Q: The target is a sulfurtransferase from Hyphomicrobiales: MHADELTPEQAWHALVDRPSARLVDVRTEPEWLYVGEPDIAGTSKPLLKICWHVFPTMTVNEGFIDQLRASASPDDMLLFLCRSGGRSLAAARAAAAAGYRHAYSIAGGFEGPVDERGHRSTREGWKFAGLPWKQP

The starting nanobody, numbered sequentially along its chain, is: QVQLVESGGGLVQAGGTLKLSCAASGSTSGIGYMAWYRQAPGKQRELVASIFISGRILYADSVKGRFTISKDNAENTLYLRMNSLKPEDTAVYYCKATTPRRGGTATYWGQGTQVTVSS

Predicted structure:
């Protein structure tokens, strides 16, 4: 069973319109430090950073649900974001299994999939949608 | 550097129609995301309608079916046609645009245009 998906555009509208909407970035710490991140300061909400895979082993974060519970309530609308959609789908499914009734994966993630030329953010994703982001 | 100038606001009776314009000037190539926001007295600024690079359009629930966002790429102008206006639509309406820049995105706002809907 697939978890629900939203486009980056739909997720942005939810973040702005709905007080209960939370953006959860499930990428790794090197990605946050070197690739950059969504800039949601205009929403007055914190970007929640809870990795799905633990760098450098890239094993599933066994503490993921505990960390999520520390930052969000079960009634919150959780919008999970990763690089291109895979980890965020897994995170959304885990959150749903743990009782989060409004868990969504953001299709295309932050950077989107690689195109035939080896480039990202050319077809889908947060950056492709033109949504706010920043990079060190 | 992008400058955004809104126009078309004014006083209108409930049930009326207004069309807002937002003219973009300056370094307008690369403008991707554009949106209308509004701010009523004593309230936080809220998103009204968005048009994305893909051409996808989204509306806030409070305006669906009444408002239409559109864009004229040749004139670099964003529009908001507002039908069936209600007193609760009274607000300053702001145009927003984003462009790519080194290190992320740059966000630009217009000065706003007042819309007042009398009952």
């Amino acid at each position: 069973m697939h978890a629900d998906e939203l486009t980056p555009e739909q997720a942005w509208h939810a973040l702005v319109d709905r007080p209960s909407a939370r953006l959860v970035d499930v990428r790794t710490e090197p990605e946050w430090l070197y690739v950059g991140e969504p800039d949601i300061a205009g929403t007055s909400k914190p970007l929640l950073k809870i990795c799905w895979h633990v760098f450098p082993t890239m094993t599933v974060n066994e503490g993921f649900i505990d960390q999520l519970r520390a930052s969000a309530s079960p009634d919150d609308m959780l919008l999970f974001l990763c690089r291109s959609g895979g980890r965020s789908l897994a995170a959304a499914r885990a959150a749903a299994a743990a009782g989060y009734r409004h868990a969504y994966s953001i299709a295309g993630g932050f950077e989107g999939p690689v195109d035939e030329r080896g480039h990202r953010s050319t077809r889908e994703g947060w950056k492709f949608a033109g949504l706010p982001w920043k990079q060190p | 550097q992008v400058q955004l100038v809104e126009s078309g606001g004014g006083l209108v009776q409930a049930g009326g129609t207004l069309k807002l314009s937002c003219a973009a000037s300056g370094s307008t190539s690369g403008i991707g995301y554009m949106a209308w926001y509004r701010q009523a007295p004593g309230k936080q600024r809220e998103l009204v309608a968005s048009i994305f690079i893909s051409g996808r359009i989204l509306y806030a629930d409070s305006v669906k079916g009444r408002f239409t966002i559109s864009k004229d790429n040749a004139e670099n102008t964003l529009y908001l046609r507002m039908n069936s206006l209600k007193p609760e639509d009274t607000a300053v309406y702001y145009c927003k645009a984003t462009t790519p820049r080194r290190g992320g995105t740059a966000t630009y706002w217009g000065q706003g245009t007042q819309v007042t809907v009398s009952s």

A: Every structure and outcome here is predicted by a model, and none is an experimental measurement.

Q: What does T105I do in the binder's CDR3?

A: It ranks worse. T105 rests against target P132 and W133, and hydrogen-bonds to the W133 backbone through both its main chain and its hydroxyl. Isoleucine keeps the branched shape but has no hydroxyl, which probably explains the decline. The variant cannot be placed reliably, so its own contacts are unknown.

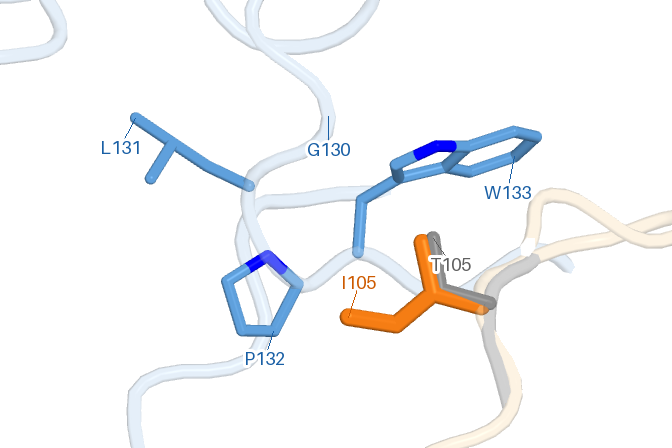
T105I is overlaid on the earlier pose near target P132 and W133, with the old side chain gray, the new one orange and target residues blue. Only one of the repeated predictions is pictured each time, with dashes for its possible hydrogen bonds; the text counts only contacts that most of the models share.

Q: What about S54A and Y59F in CDR2, with G104N in CDR3?

A: Together they underperform the starting design in silico. The original residues only graze the target: S54 at E9, Y59 at H13, and G104 at W133 and K134. Such faint contacts do not explain the result, and the new binding mode is uncertain.

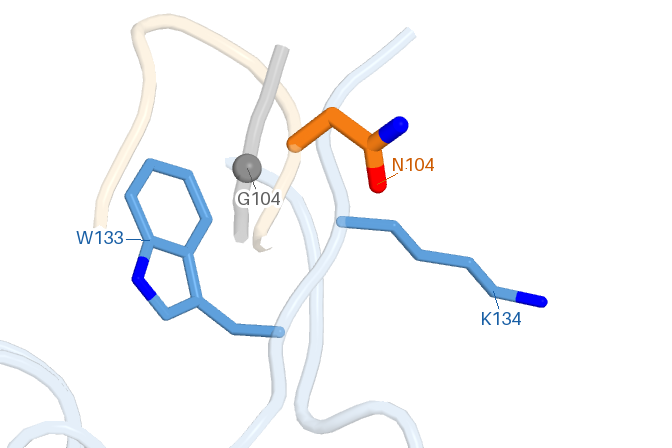
G104N is overlaid on the earlier pose beside target W133 and K134.

Q: How do F52Q and L58T fare in CDR2?

A: Predicted affinity decreases. Binder F52 lies against target E9, H13 and L131, while L58 covers E9, Q10 and H13. Smaller, more polar replacements may cover this surface less well, but without a dependable pose neither can be singled out.

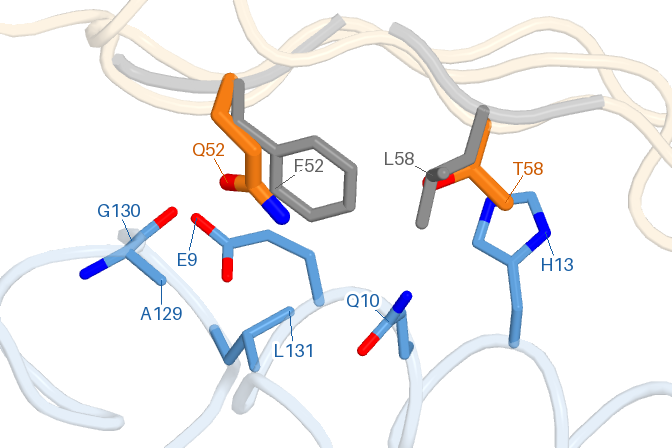
F52Q and L58T are overlaid on the earlier pose near target E9, Q10, H13 and L131.

Q: And S54T alone?

A: It ranks about level, so the starting design remains the current lead. Serine only brushes target E9. Threonine keeps the hydroxyl and adds a methyl group, but its placement is too uncertain to assign contacts.

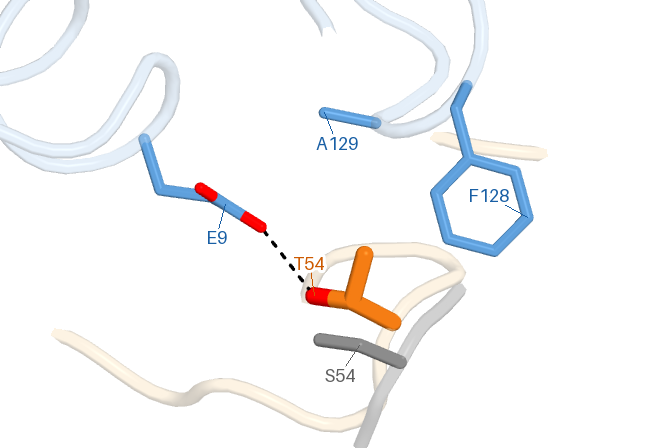
S54T appears with target E9, F128 and A129.

Q: What happens with F52Y, Y59F and T98N?

A: The combination is expected to reduce affinity. It adds a hydroxyl to the ring touching target E9, H13 and L131, and removes one at the fringe near H13. In CDR3, it also replaces the threonine that hydrogen-bonds to the backbone of target G130. No reliable structure shows which change matters.

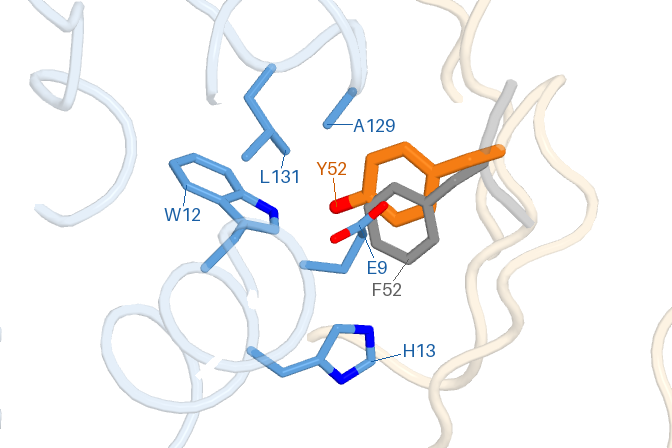
F52Y is overlaid on the earlier pose among target E9, H13 and L131.

Q: Does pairing F52L with R56T change the prediction?

A: This pair ranks worse. Both original CDR2 residues lean against target E9, and threonine removes a positive charge from beside that acidic residue. Losing it is a plausible cost, though the pose is unresolved and F52L may contribute.

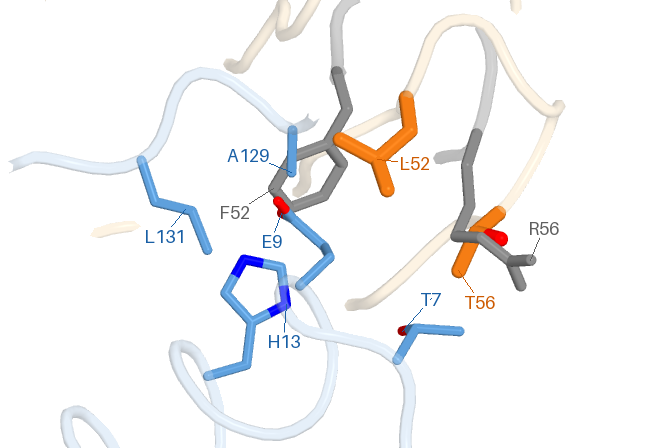
F52L and R56T appear with target T7, E9, H13 and L131.

Q: What comes of L58A with T98I?

A: In silico, the variant underperforms the current lead. Alanine has little of leucine's reach over target E9, Q10 and H13, and isoleucine's side chain cannot hydrogen-bond to the target G130 backbone. Either loss could be responsible, as the model settles on no clear arrangement.

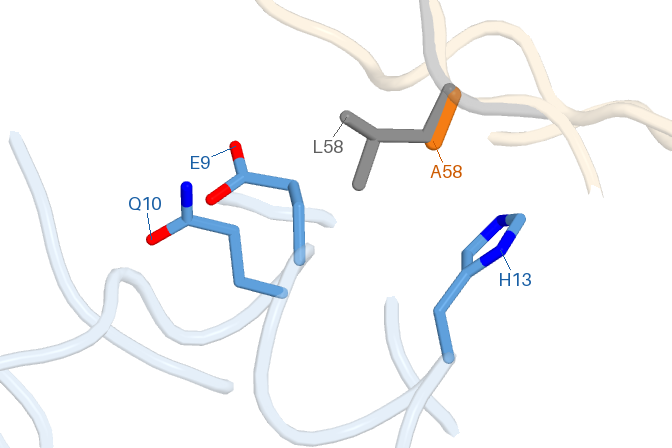
L58A is overlaid on the earlier pose against target E9, Q10 and H13.

Q: How does the model treat F52Y, T98R and G104S?

A: Predicted affinity falls. Tyrosine again enlarges the ring beside target H13 and L131, a long arginine replaces the short partner of target G130, and serine replaces a flexible glycine near target W133. Crowding is possible, but there is no trustworthy pose to confirm it.

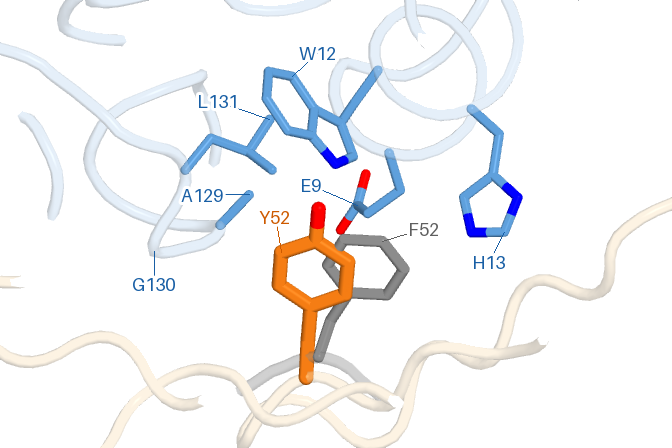
F52Y is overlaid on the earlier pose near target E9, H13 and L131.

Q: What does G103R do in CDR3?

A: It ranks better and becomes the current lead. Glycine pairs backbone to backbone with target Q135. Arginine preserves that bond and also hydrogen-bonds to the backbone of P136, at the end of the target chain. The reach of its long, hydrogen-donating side chain likely accounts for the gain.

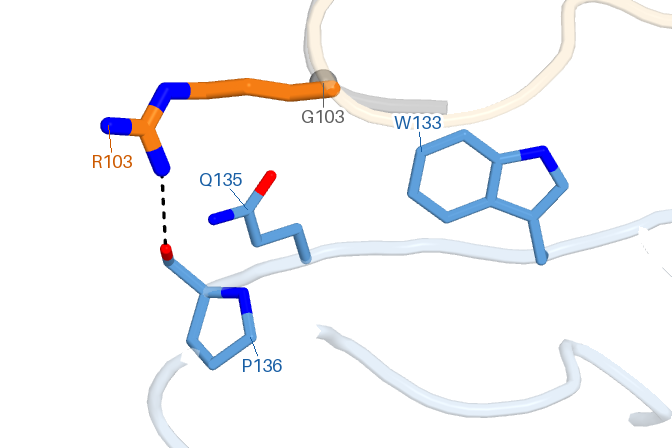
G103R appears beside target W133, Q135 and P136.

Q: From there, what about S50N, R103S and T105L?

A: The trial ranks far worse. In CDR2, S50 touches and hydrogen-bonds to target H13, where asparagine may be too bulky. Serine at 103 lacks arginine's reach toward target P136, and leucine at 105 has no hydroxyl for the target W133 backbone. These are inferences, since the variant has no well-defined position.

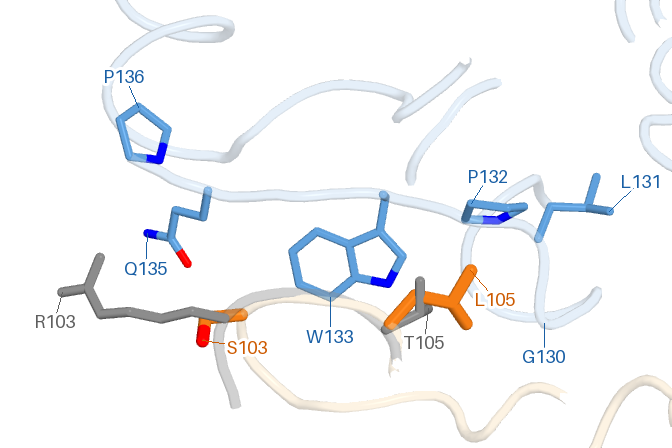
T105L and R103S are overlaid on the earlier pose along target P132, W133, Q135 and P136.

Q: And R103Y with T105W?

A: They are expected to reduce affinity sharply. The original residues hold CDR3 against the backbone of target W133, Q135 and P136. Large rings could disturb that close pairing, and the threonine hydroxyl is again gone. Where the altered loop sits is unclear.

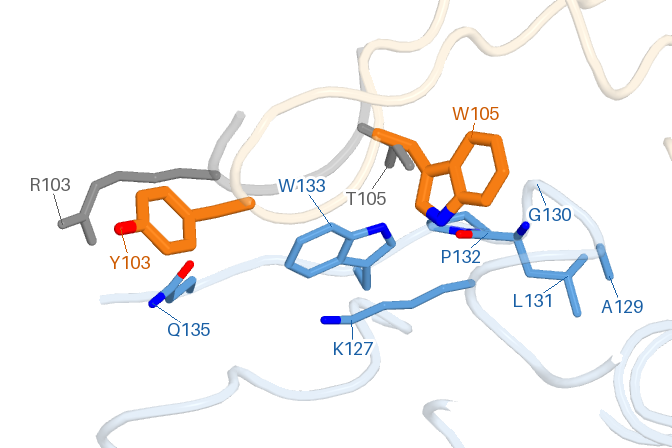
T105W and R103Y are overlaid on the earlier pose near target P132, W133 and Q135.

Q: What follows from G32R in CDR1, S54T in CDR2 and R101G in CDR3?

A: Predicted affinity increases greatly, and all three are carried forward. Binder G32 has no consistent contact, whereas R32 settles against target G130. T54 hydrogen-bonds to target E9 and nestles against F128, a good use of its hydroxyl and methyl groups. Position 101 only skims target W133 before and after. Elsewhere, binder R56 gains contact with target T7, and binder I53 leaves target A129.

S54T alone makes no clear difference in the starting design, so it may need these companions or R103. No single substitution can take the credit.

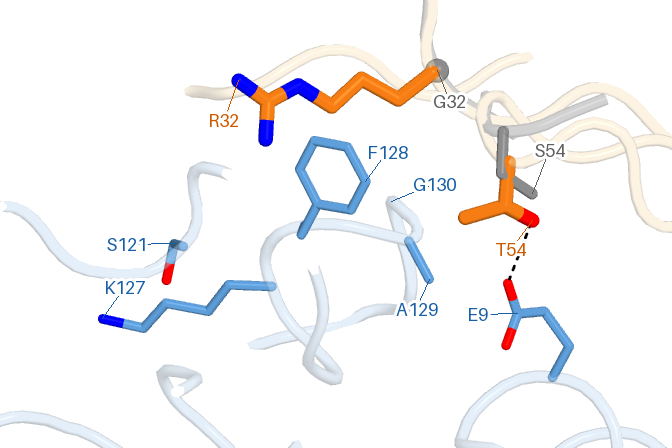
G32R and S54T appear with target E9, F128, A129 and G130.

Q: How do F52A and T98N fare on that design?

A: The pair outperforms it in silico and forms the current lead. F52 now touches target E9 and L131, and alanine keeps only E9. N98 preserves the hydrogen bond to the target G130 backbone. Binder Y33 gains contact with target L131, T54 with target A129, and R102 forms a backbone hydrogen bond with target Q135. Y33 loses its bond to target W12, and S50 lies less snugly against target H13.

Removing the ring may let its neighbors settle closer, though neither substitution is tested alone. Both positions also change in losing trials, so context seems to matter.

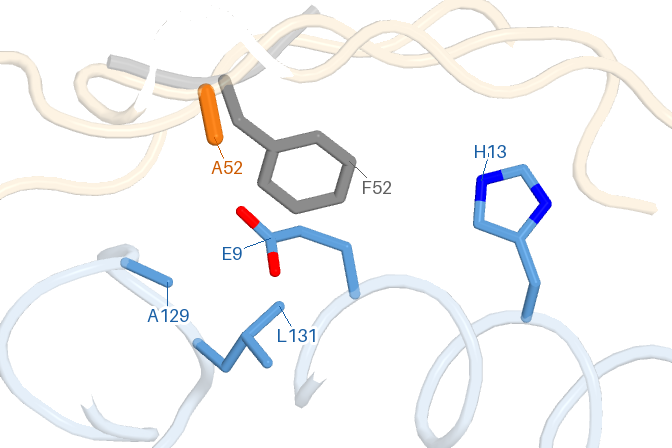
F52A appears among target E9, H13, A129 and L131.

Q: What is the effect of G101K, R102A and R103Y in CDR3?

A: This variant ranks far worse. G101 is marginal to target W133, while R102 and R103 both make backbone hydrogen bonds with target Q135. Main-chain bonds can survive substitution, so a changed loop shape or reduced positive charge may be the cause. The pose is too doubtful to tell.

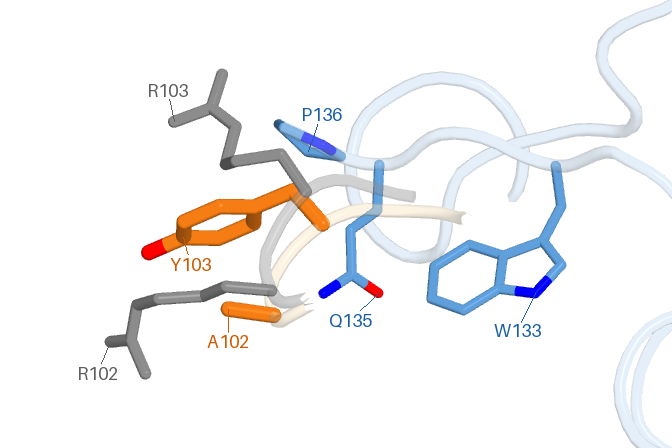
R103Y and R102A are overlaid on the earlier pose near target W133, Q135 and P136.

Q: What about Y33R alone, in CDR1?

A: Predicted affinity drops steeply. The tyrosine ring lies over target G130 and L131. A flexible, charged arginine probably suits that nonpolar patch poorly, and no convincing complex emerges.

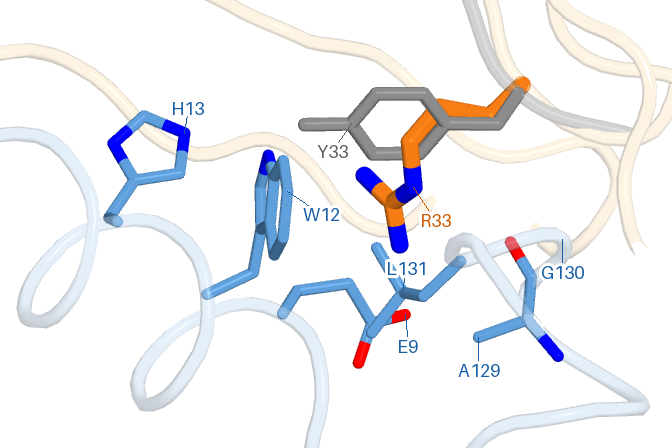
Y33R is overlaid on the earlier pose near target W12, G130 and L131.

Q: And N98T, P100R and R103G in CDR3?

A: The set underperforms the current lead by a wide margin. Threonine at 98 and glycine at 103 can bond to target G130 and Q135, as they do in the starting design, but R103G reverses an earlier gain. P100 scarcely meets target W133, yet its rigid ring may shape the loop. With the placement uncertain, these effects cannot be separated.

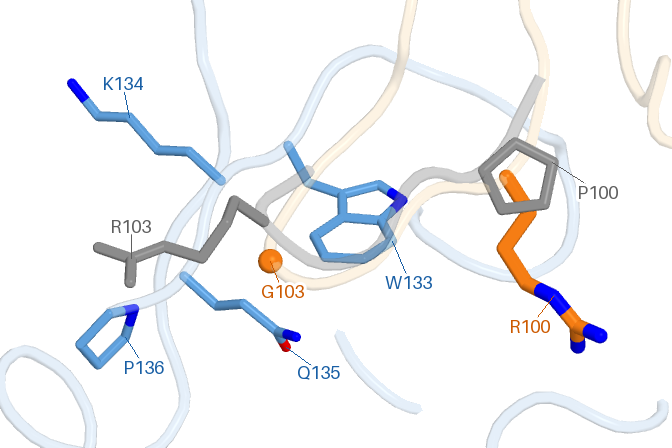
R103G and P100R are overlaid on the earlier pose along target W133 to P136.

Q: Which design is best overall?

A: The one carrying G32R, F52A, S54T, T98N, R101G and G103R ranks far better than the start and has a confidently predicted interface: QVQLVESGGGLVQAGGTLKLSCAASGSTSGIRYMAWYRQAPGKQRELVASIAITGRILYADSVKGRFTISKDNAENTLYLRMNSLKPEDTAVYYCKANTPGRRGTATYWGQGTQVTVSS

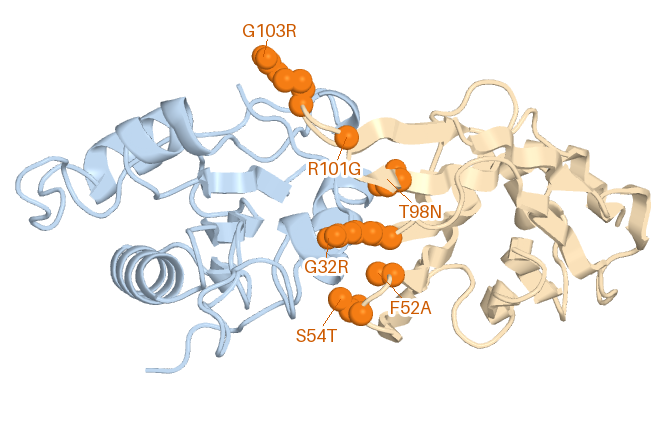
The final complex shows the target in pale blue and the binder in pale orange, with side chains that differ from the start as orange spheres.

Q: What does this target want from a binder?

A: Along the target helix from E9 to V16, the predictions favor nonpolar cover from binder L47 and L58, with a small hydroxyl at S50 for target H13. Target E9 takes a hydrogen bond from binder T54 and a salt bridge from R56. Alanine suffices at 52 alongside N98.

Around target F128 to L131, they favor close contact from binder I53, T54, R32 and the aromatic Y33, plus a compact polar residue at 98 for the G130 backbone. Beyond that, binder R102 and R103 make backbone bonds with target Q135, and T105 bonds to target L131 and W133 while resting on P132.

The clearest things to avoid are arginine at 33 and isoleucine at 105, each disfavored alone. Other hydrophobic residues at 105, shorter ones at 58 and replacements for R103 also fare poorly, though only in combinations. Framework E46 remains near the like-charged target D17, a possible repulsion that no trial tests.